User: The target is a DUF4154 domain-containing protein from a BD1-7 clade bacterium: MGFSGILRHCLWLIPLLAGYAHANDAPKPDKTEQTKASFLLRVLPYITWQDGTFDSASSPITVCIPDNIAISHLLREKARGKRITDSKRSIVIADVPEYDGKCEITYLTNSESKKLPKKAGLLIGATPAFQSHGTAINFFENDGKVRFDIYPKRLKKQGVSLSSELLKLAQVNDSE

The starting minibinder is: MSAVERFIEEVEEVMNSDMNPSEQFEELDQIIDEIEEEAERSDGEESKKLKKLIAKAQFLLFKLLQ

Computed backbone of the complex, before any changes:
Amino acid sequence: MGFSGILRHCLWLIPLLAGYAHANDAPKPDKTEQTKASFLLRVLPYITWQDGTFDSASSPITVCIPDNIAISHLLREKARGKRITDSKRSIVIADVPEYDGKCEITYLTNSESKKLPKKAGLLIGATPAFQSHGTAINFFENDGKVRFDIYPKRLKKQGVSLSSELLKLAQVNDSE
Amino acid sequence: MSAVERFIEEVEEVMNSDMNPSEQFEELDQIIDEIEEEAERSDGEESKKLKKLIAKAQFLLFKLLQ
Repeated sequence: MGFSGILRHCLWLIPLLAGYAHANDAPKPDKTEQTKASFLLRVLPYITWQDGTFDSASSPITVCIPDNIAISHLLREKARGKRITDSKRSIVIADVPEYDGKCEITYLTNSESKKLPKKAGLLIGATPAFQSHGTAINFFENDGKVRFDIYPKRLKKQGVSLSSELLKLAQVNDSE
Repeated sequence: MSAVERFIEEVEEVMNSDMNPSEQFEELDQIIDEIEEEAERSDGEESKKLKKLIAKAQFLLFKLLQ
């Protein structure tokens, strides 16, 4: 008689454990965040880097993600096995602050982040809110579409230029 | 049918669909990944044709953001 009651109580607890697993899971990127991540990786071949940016022809493009494991995991999955078409460079996704080396790109996604790399490279913001942090490129949403703005003066100071093809698609901001 | 011809049809199906631009973007992005994988496995003229298709498809992808 006592063993039957114990088994029923154990089965009843299983739903509670499933609930805890969901509560402890990191948030998954939404569709807009996925579109921004895809776009980020697709524009890499259209970036011209100033001379001296890379140590060698085999140096990777390192994309640094401050304080956002969900976005860094998403980008790693999308970048797996990819090489830039012309240069053949691999793409490395690095978590800040654990990674303390040089970044070619730093993608700002977390407004609570306090730590930026010292050598942050090209700054890209996931929203317009990051413009105050000096981002040269920012995503924004307009009419259900993901769009982006560009600060050409910031691009130049950050050692890059973009192809005319991308500039035609961007909202260009002449301010600093 | 060749891989190049199959991928052209897949790109056209997405671009001619009733999907909204955000859905077309996601589908086209995935198709481009598949073309890139095939191009890595290919050589010679087939690889060159696949790379040209990638460039055309990426241009379409960027236009979906306008």

Where do they meet?

Model: The binder's second and third helices cover a site centered on target R42. Binder D29, D33 and E36 form salt bridges with that arginine, while binder F25, F62 and L65 gather around neighboring target F39. Every structure and binding outcome here is a prediction from a modeled interface, not a measurement.

User: The first round is S22L. What happens?

Model: Binder S22, in helix 2, has no steady contact with the target. Leucine is predicted to strengthen binding and enters the running best. It rests against target T35, probably adding nonpolar contact that the small, polar serine cannot supply.

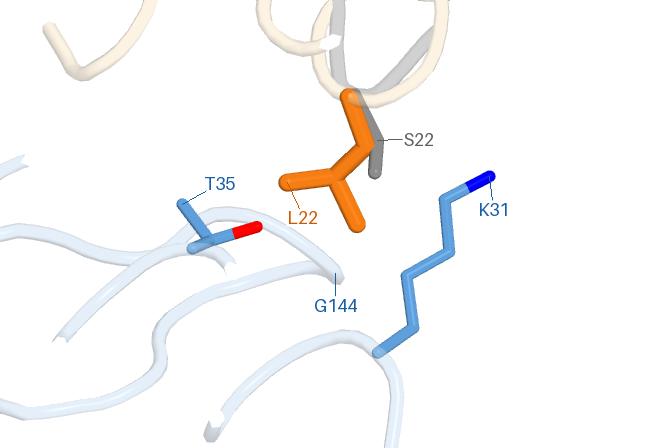
Binder S22L near target K31, T35 and G144, with the old side chain gray, the new one orange and target residues blue. Dashes in these pictures mark polar contacts in a single prediction; the text follows the consensus of the predictions, so the two can differ.

User: What about Q30L, in the same helix?

Model: Binder Q30 makes no lasting target contact. Predicted binding is unchanged, so glutamine stays. Leucine finds no partner either, suggesting that its hydrophobic surface goes unused.

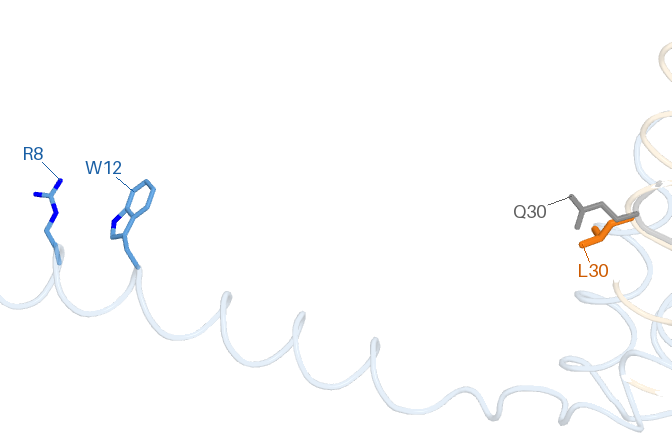
Binder Q30L with target R8 and W12.

User: And L61Q?

Model: Binder L61, in helix 3, lies against target R42. The mutation ranks lower and is dropped. Glutamine only grazes the arginine, although binder E26 gains a hydrogen bond to target S38. Arginine has a hydrocarbon stem as well as a charged tip, and leucine probably covers it better.

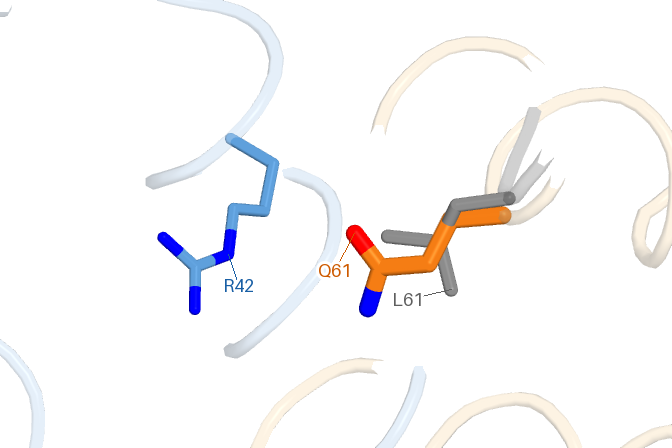
Binder L61Q beside target R42.

User: How does E27V fare?

Model: Binder E27, in helix 2, has no stable partner on the target. Valine is superior by the score and is carried forward. It has no stable partner either, so the contacts do not explain the gain.

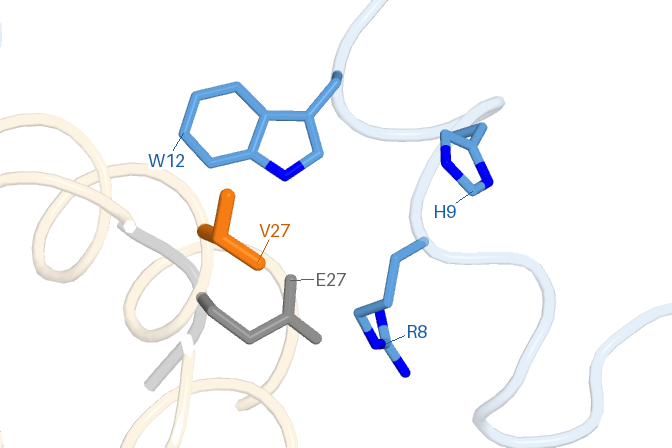
Binder E27V with target R8, H9 and W12.

User: What if E10A, E13A and M19L come together?

Model: Binder E10 and E13 sit in helix 1 and M19 in the following loop, none engaging the target. The trio is predicted to be harmless but brings no gain and is not kept. The replacements also make no steady contacts. Binder D29 loses a salt bridge to target K78, with no evident net cost.

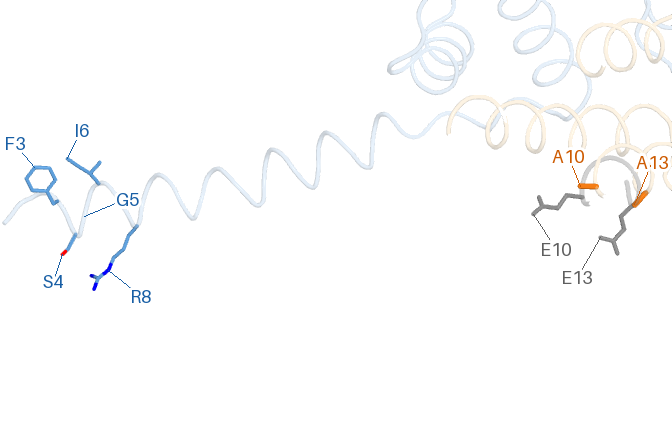
Binder E10A and E13A with target F3, S4, G5, I6 and R8.

User: What does F25W do?

Model: Binder F25, in helix 2, nestles against target T35, S38 and F39. Predicted binding is greatly reduced, so phenylalanine stays. Tryptophan touches the same residues, leaving the drop unexplained by contacts alone. Its larger ring system may fit this space poorly.

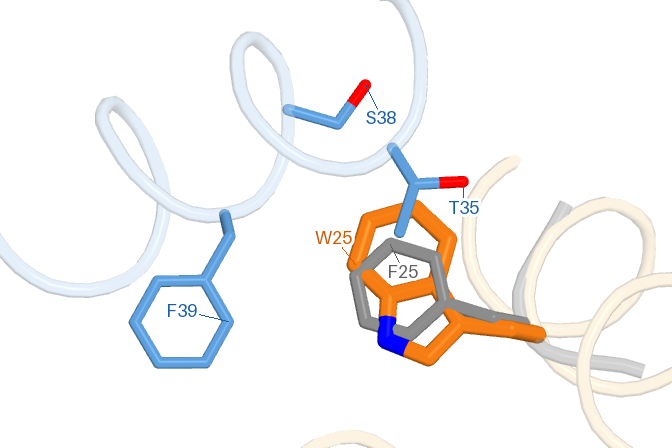
Binder F25W beside target T35, S38 and F39.

User: How about V27Y, F62Y and Q66M in one round?

Model: Binder V27 has no steady contact, F62 in helix 3 lies among target F39, R42, V43, Y46, L166 and L169, and the binder's terminal Q66 touches target L169. The variant ranks far lower and is discarded. It cannot be placed reliably on the target, so its contacts are unknown. Burying tyrosine's hydroxyl in a largely nonpolar patch could be costly, but no single mutation can be blamed.

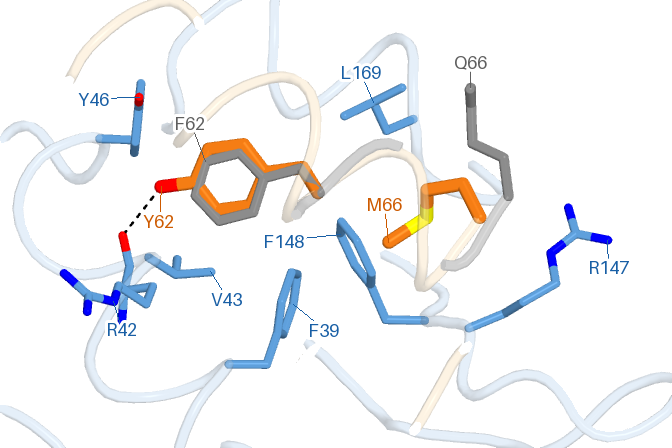
Binder F62Y and Q66M with target residues including F39, V43, Y46 and L169.

User: And D18G, K51L and A55H?

Model: Binder D18 is in a loop and K51 and A55 are in helix 3, all without steady target contacts in the running best. Predicted binding is greatly improved, and all three mutations are carried forward. Binder H55 leans on target Y46 and hydrogen bonds to it, binder L51 brushes target T85, and the glycine makes no lasting contact. Binder F59 also gains packing against target Y46, E165 and L166. Histidine's polar ring plausibly suits tyrosine's ring and hydroxyl, but the credit belongs to the whole set.

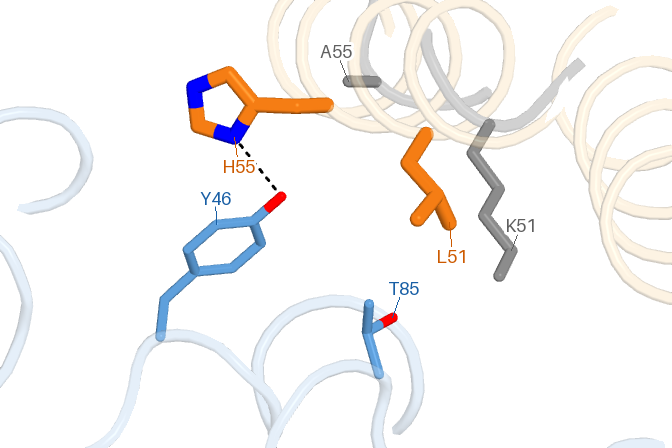
Binder A55H and K51L with target Y46 and T85.

User: Does S2T matter?

Model: Binder S2, at the start of the chain, does not engage the target. The variant ranks about level, leaving the running best as it is. Threonine makes no steady contact either, so its extra methyl probably has nothing to cover.

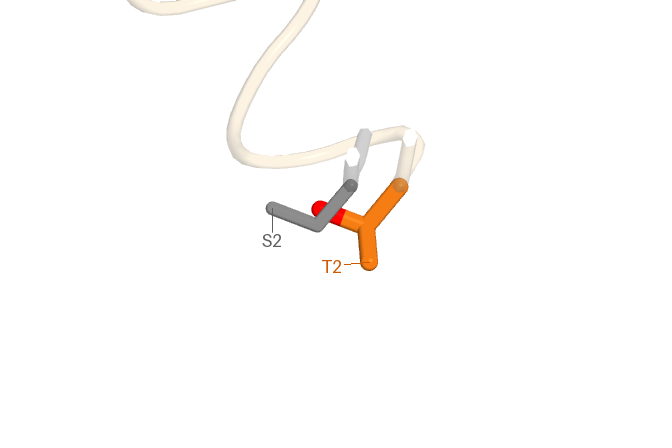
Binder S2T, with no target residue close enough to draw.

User: What comes of E36N, F62R and L65M?

Model: Binder E36, in helix 2, forms salt bridges with target R42 and K82. Binder F62 occupies the patch around target F39 and V43, and binder L65, in helix 3, meets target F39, V146 and F148. The set is predicted to weaken binding sharply and is rejected. No dependable bound arrangement emerges. Removing an acid and adding a positive charge near target R42 may both hurt, though their effects are not separated.

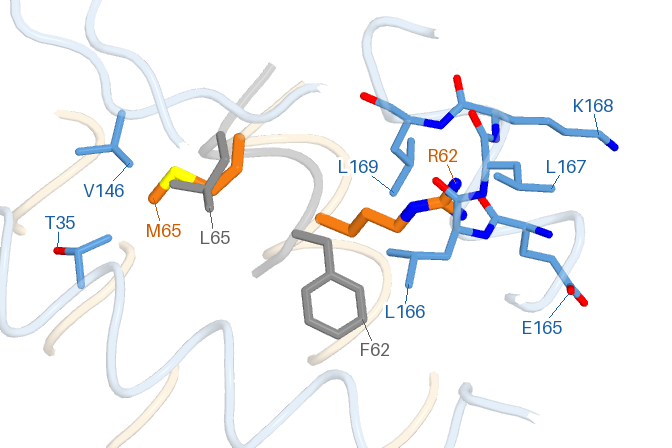
Binder L65M and F62R with target residues including V146, E165, L166 and L169.

User: What about E36K, F59M and L61M?

Model: Binder E36 pairs with target R42 and K82. In helix 3, binder F59 covers target Y46, E165, L166 and L169, and binder L61 touches target R42. This combination is inferior by the score and is left behind. The lysine puts like charge near the arginine, while binder M59 loses both target leucines and M61 keeps its packing. Binder Q58 loses its hydrogen bond to target R42 and settles against target Y46. Repulsion and thinner packing are both plausible causes.

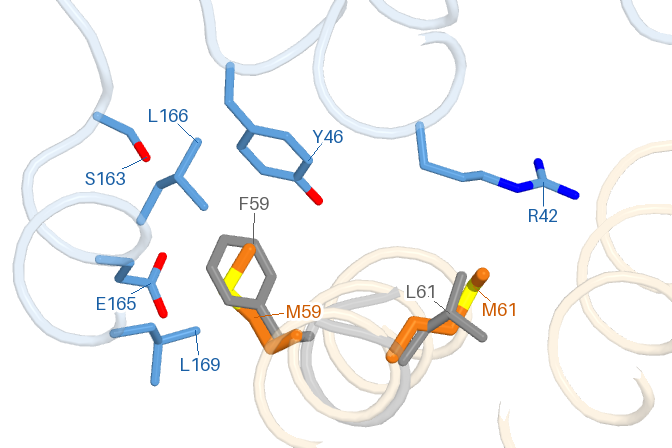
Binder F59M and L61M with target residues including R42, Y46, E165 and L166.

User: And P21K, F59L and F62M?

Model: Binder P21, in helix 2, skims target K145, while the two phenylalanines share the surface around target Y46 and L166. Together the mutations are predicted to be harmful, and none is kept. The new lysine sits near the like charge of target K145. Binder L59 retains only target E165, binder M62 keeps target F39, V43 and Y46, and binder L65 loses target F148. Broad rings may cover this surface better, though repulsion could contribute too.

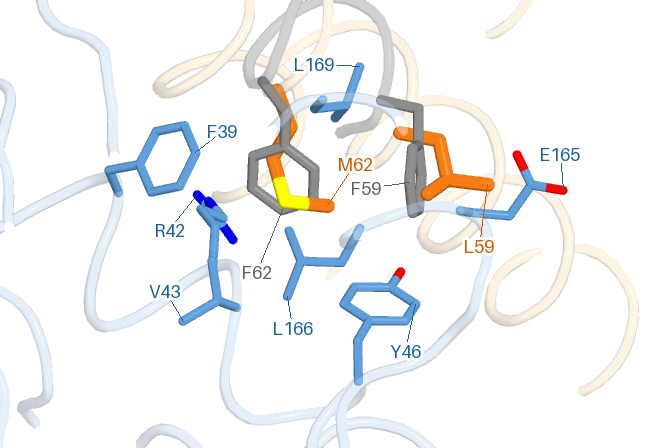
Binder F62M and F59L with target residues including F39, V43, Y46 and E165.

User: How do E10A, Q58H and Q66N compare?

Model: Binder E10 has no target partner. Binder Q58, in helix 3, hydrogen bonds to target R42 and Y46, and binder Q66 to the backbone of target L169. Predicted binding is essentially unchanged, so the running best stands. The histidine packs against target R42 and Y46, keeping the bond to the tyrosine, while the asparagine lightly touches target K145, R147 and L169. The lost hydrogen bonds seem dispensable, or are offset by packing.

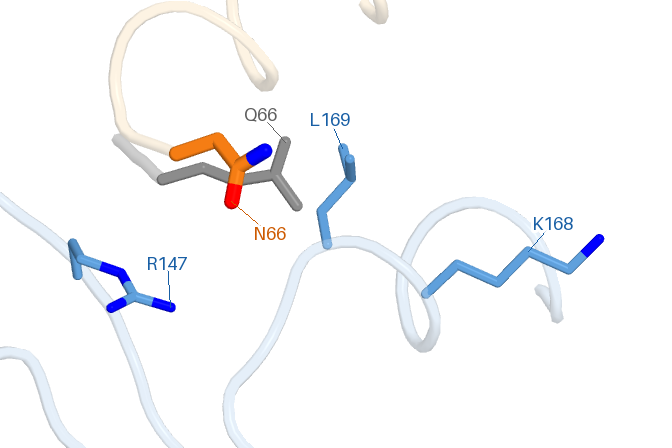
Binder Q66N with target R147, K168 and L169.

User: What happens with D29K?

Model: Binder D29, in helix 2, hydrogen bonds to target S38 and R42 and forms salt bridges with target R42 and K78. Lysine ranks far lower and is not adopted. The model gives no trustworthy placement, probably because a positive side chain now faces the positive residues that aspartate complements.

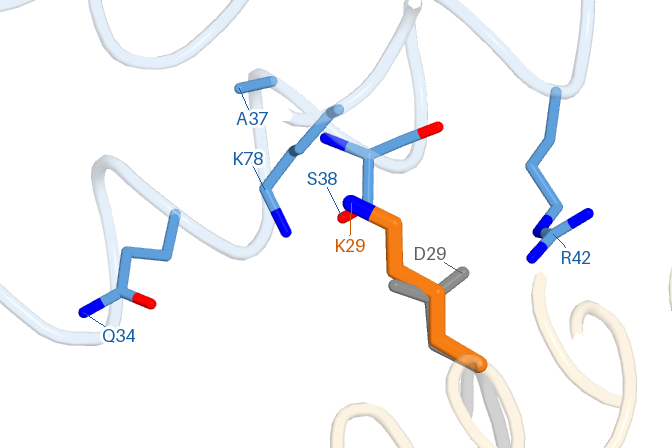
Binder D29K with target Q34, A37, S38, R42 and K78.

User: And I32K?

Model: Binder I32, also in helix 2, presses against target R42. The mutation is predicted to be very harmful, so isoleucine remains. The bound geometry becomes uncertain, but lysine likely trades compact nonpolar packing for repulsion from the arginine.

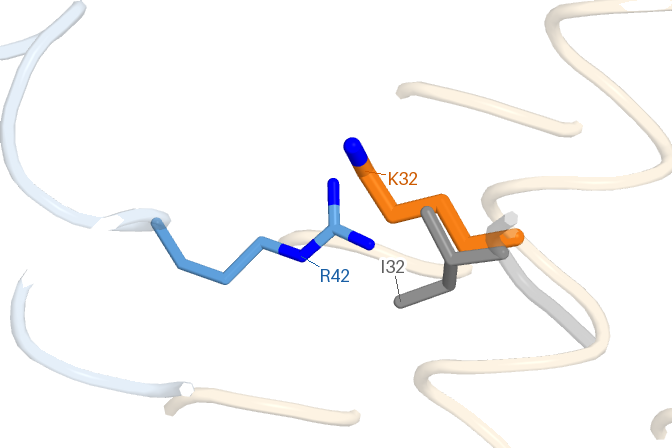
Binder I32K beside target R42.

User: What does E34A change?

Model: Binder E34 lies in helix 2 without a steady target contact. Alanine ranks about the same and is not carried forward. It also lacks a partner, suggesting that an acid on this helix adds little unless it reaches the target.

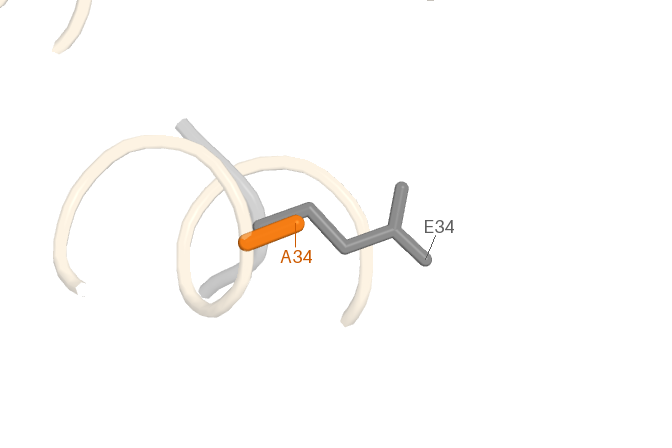
Binder E34A, with no target residue near enough to show.

User: Which design is best overall?

Model: The design from round eight, carrying D18G, S22L, E27V, K51L and A55H, ranks far higher than the start and has a confidently predicted interface.

Its sequence is: MSAVERFIEEVEEVMNSGMNPLEQFEVLDQIIDEIEEEAERSDGEESKKLLKLIHKAQFLLFKLLQ

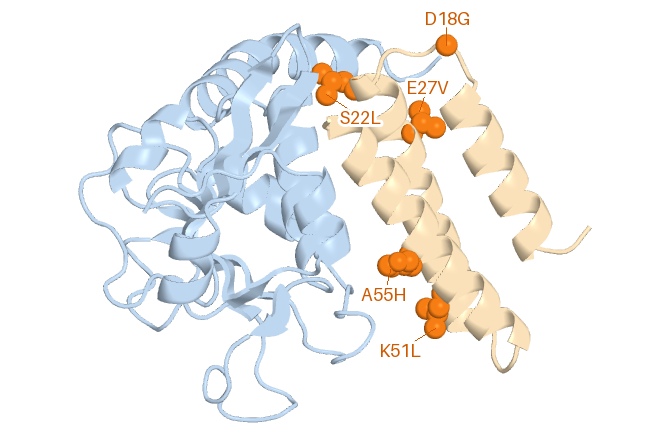
The whole final complex, with the target pale blue, the binder pale orange and side chains that differ from the start as orange spheres.

User: What does this target want from a binder?

Model: The predictions favor surrounding target R42 with both negative charge and nonpolar packing. Acids at binder 29, 33 and 36 pair with it and with nearby lysines, while binder I32 and L61 lie against it. Single mutations support the roles of binder 29, 32 and 61.

For the surface around target F39, Y46 and L166, they favor phenylalanine at binder 25, 59 and 62 and leucine at 65, although only 25 is changed alone. Leucine at binder 22 extends the packing around target T35. Hydrogen-bonding side chains at binder 55 and 58 appear to suit target Y46, with histidine at 55 supported only alongside D18G and K51L. Valine at binder 27 is favored for no clear structural reason.

The predictions argue against positive charge near target R42, glutamine at binder 61 and tryptophan at binder 25, and every combination replacing binder F59 or F62 ranks lower. Most changes at positions that never touch the target leave predicted binding where it is.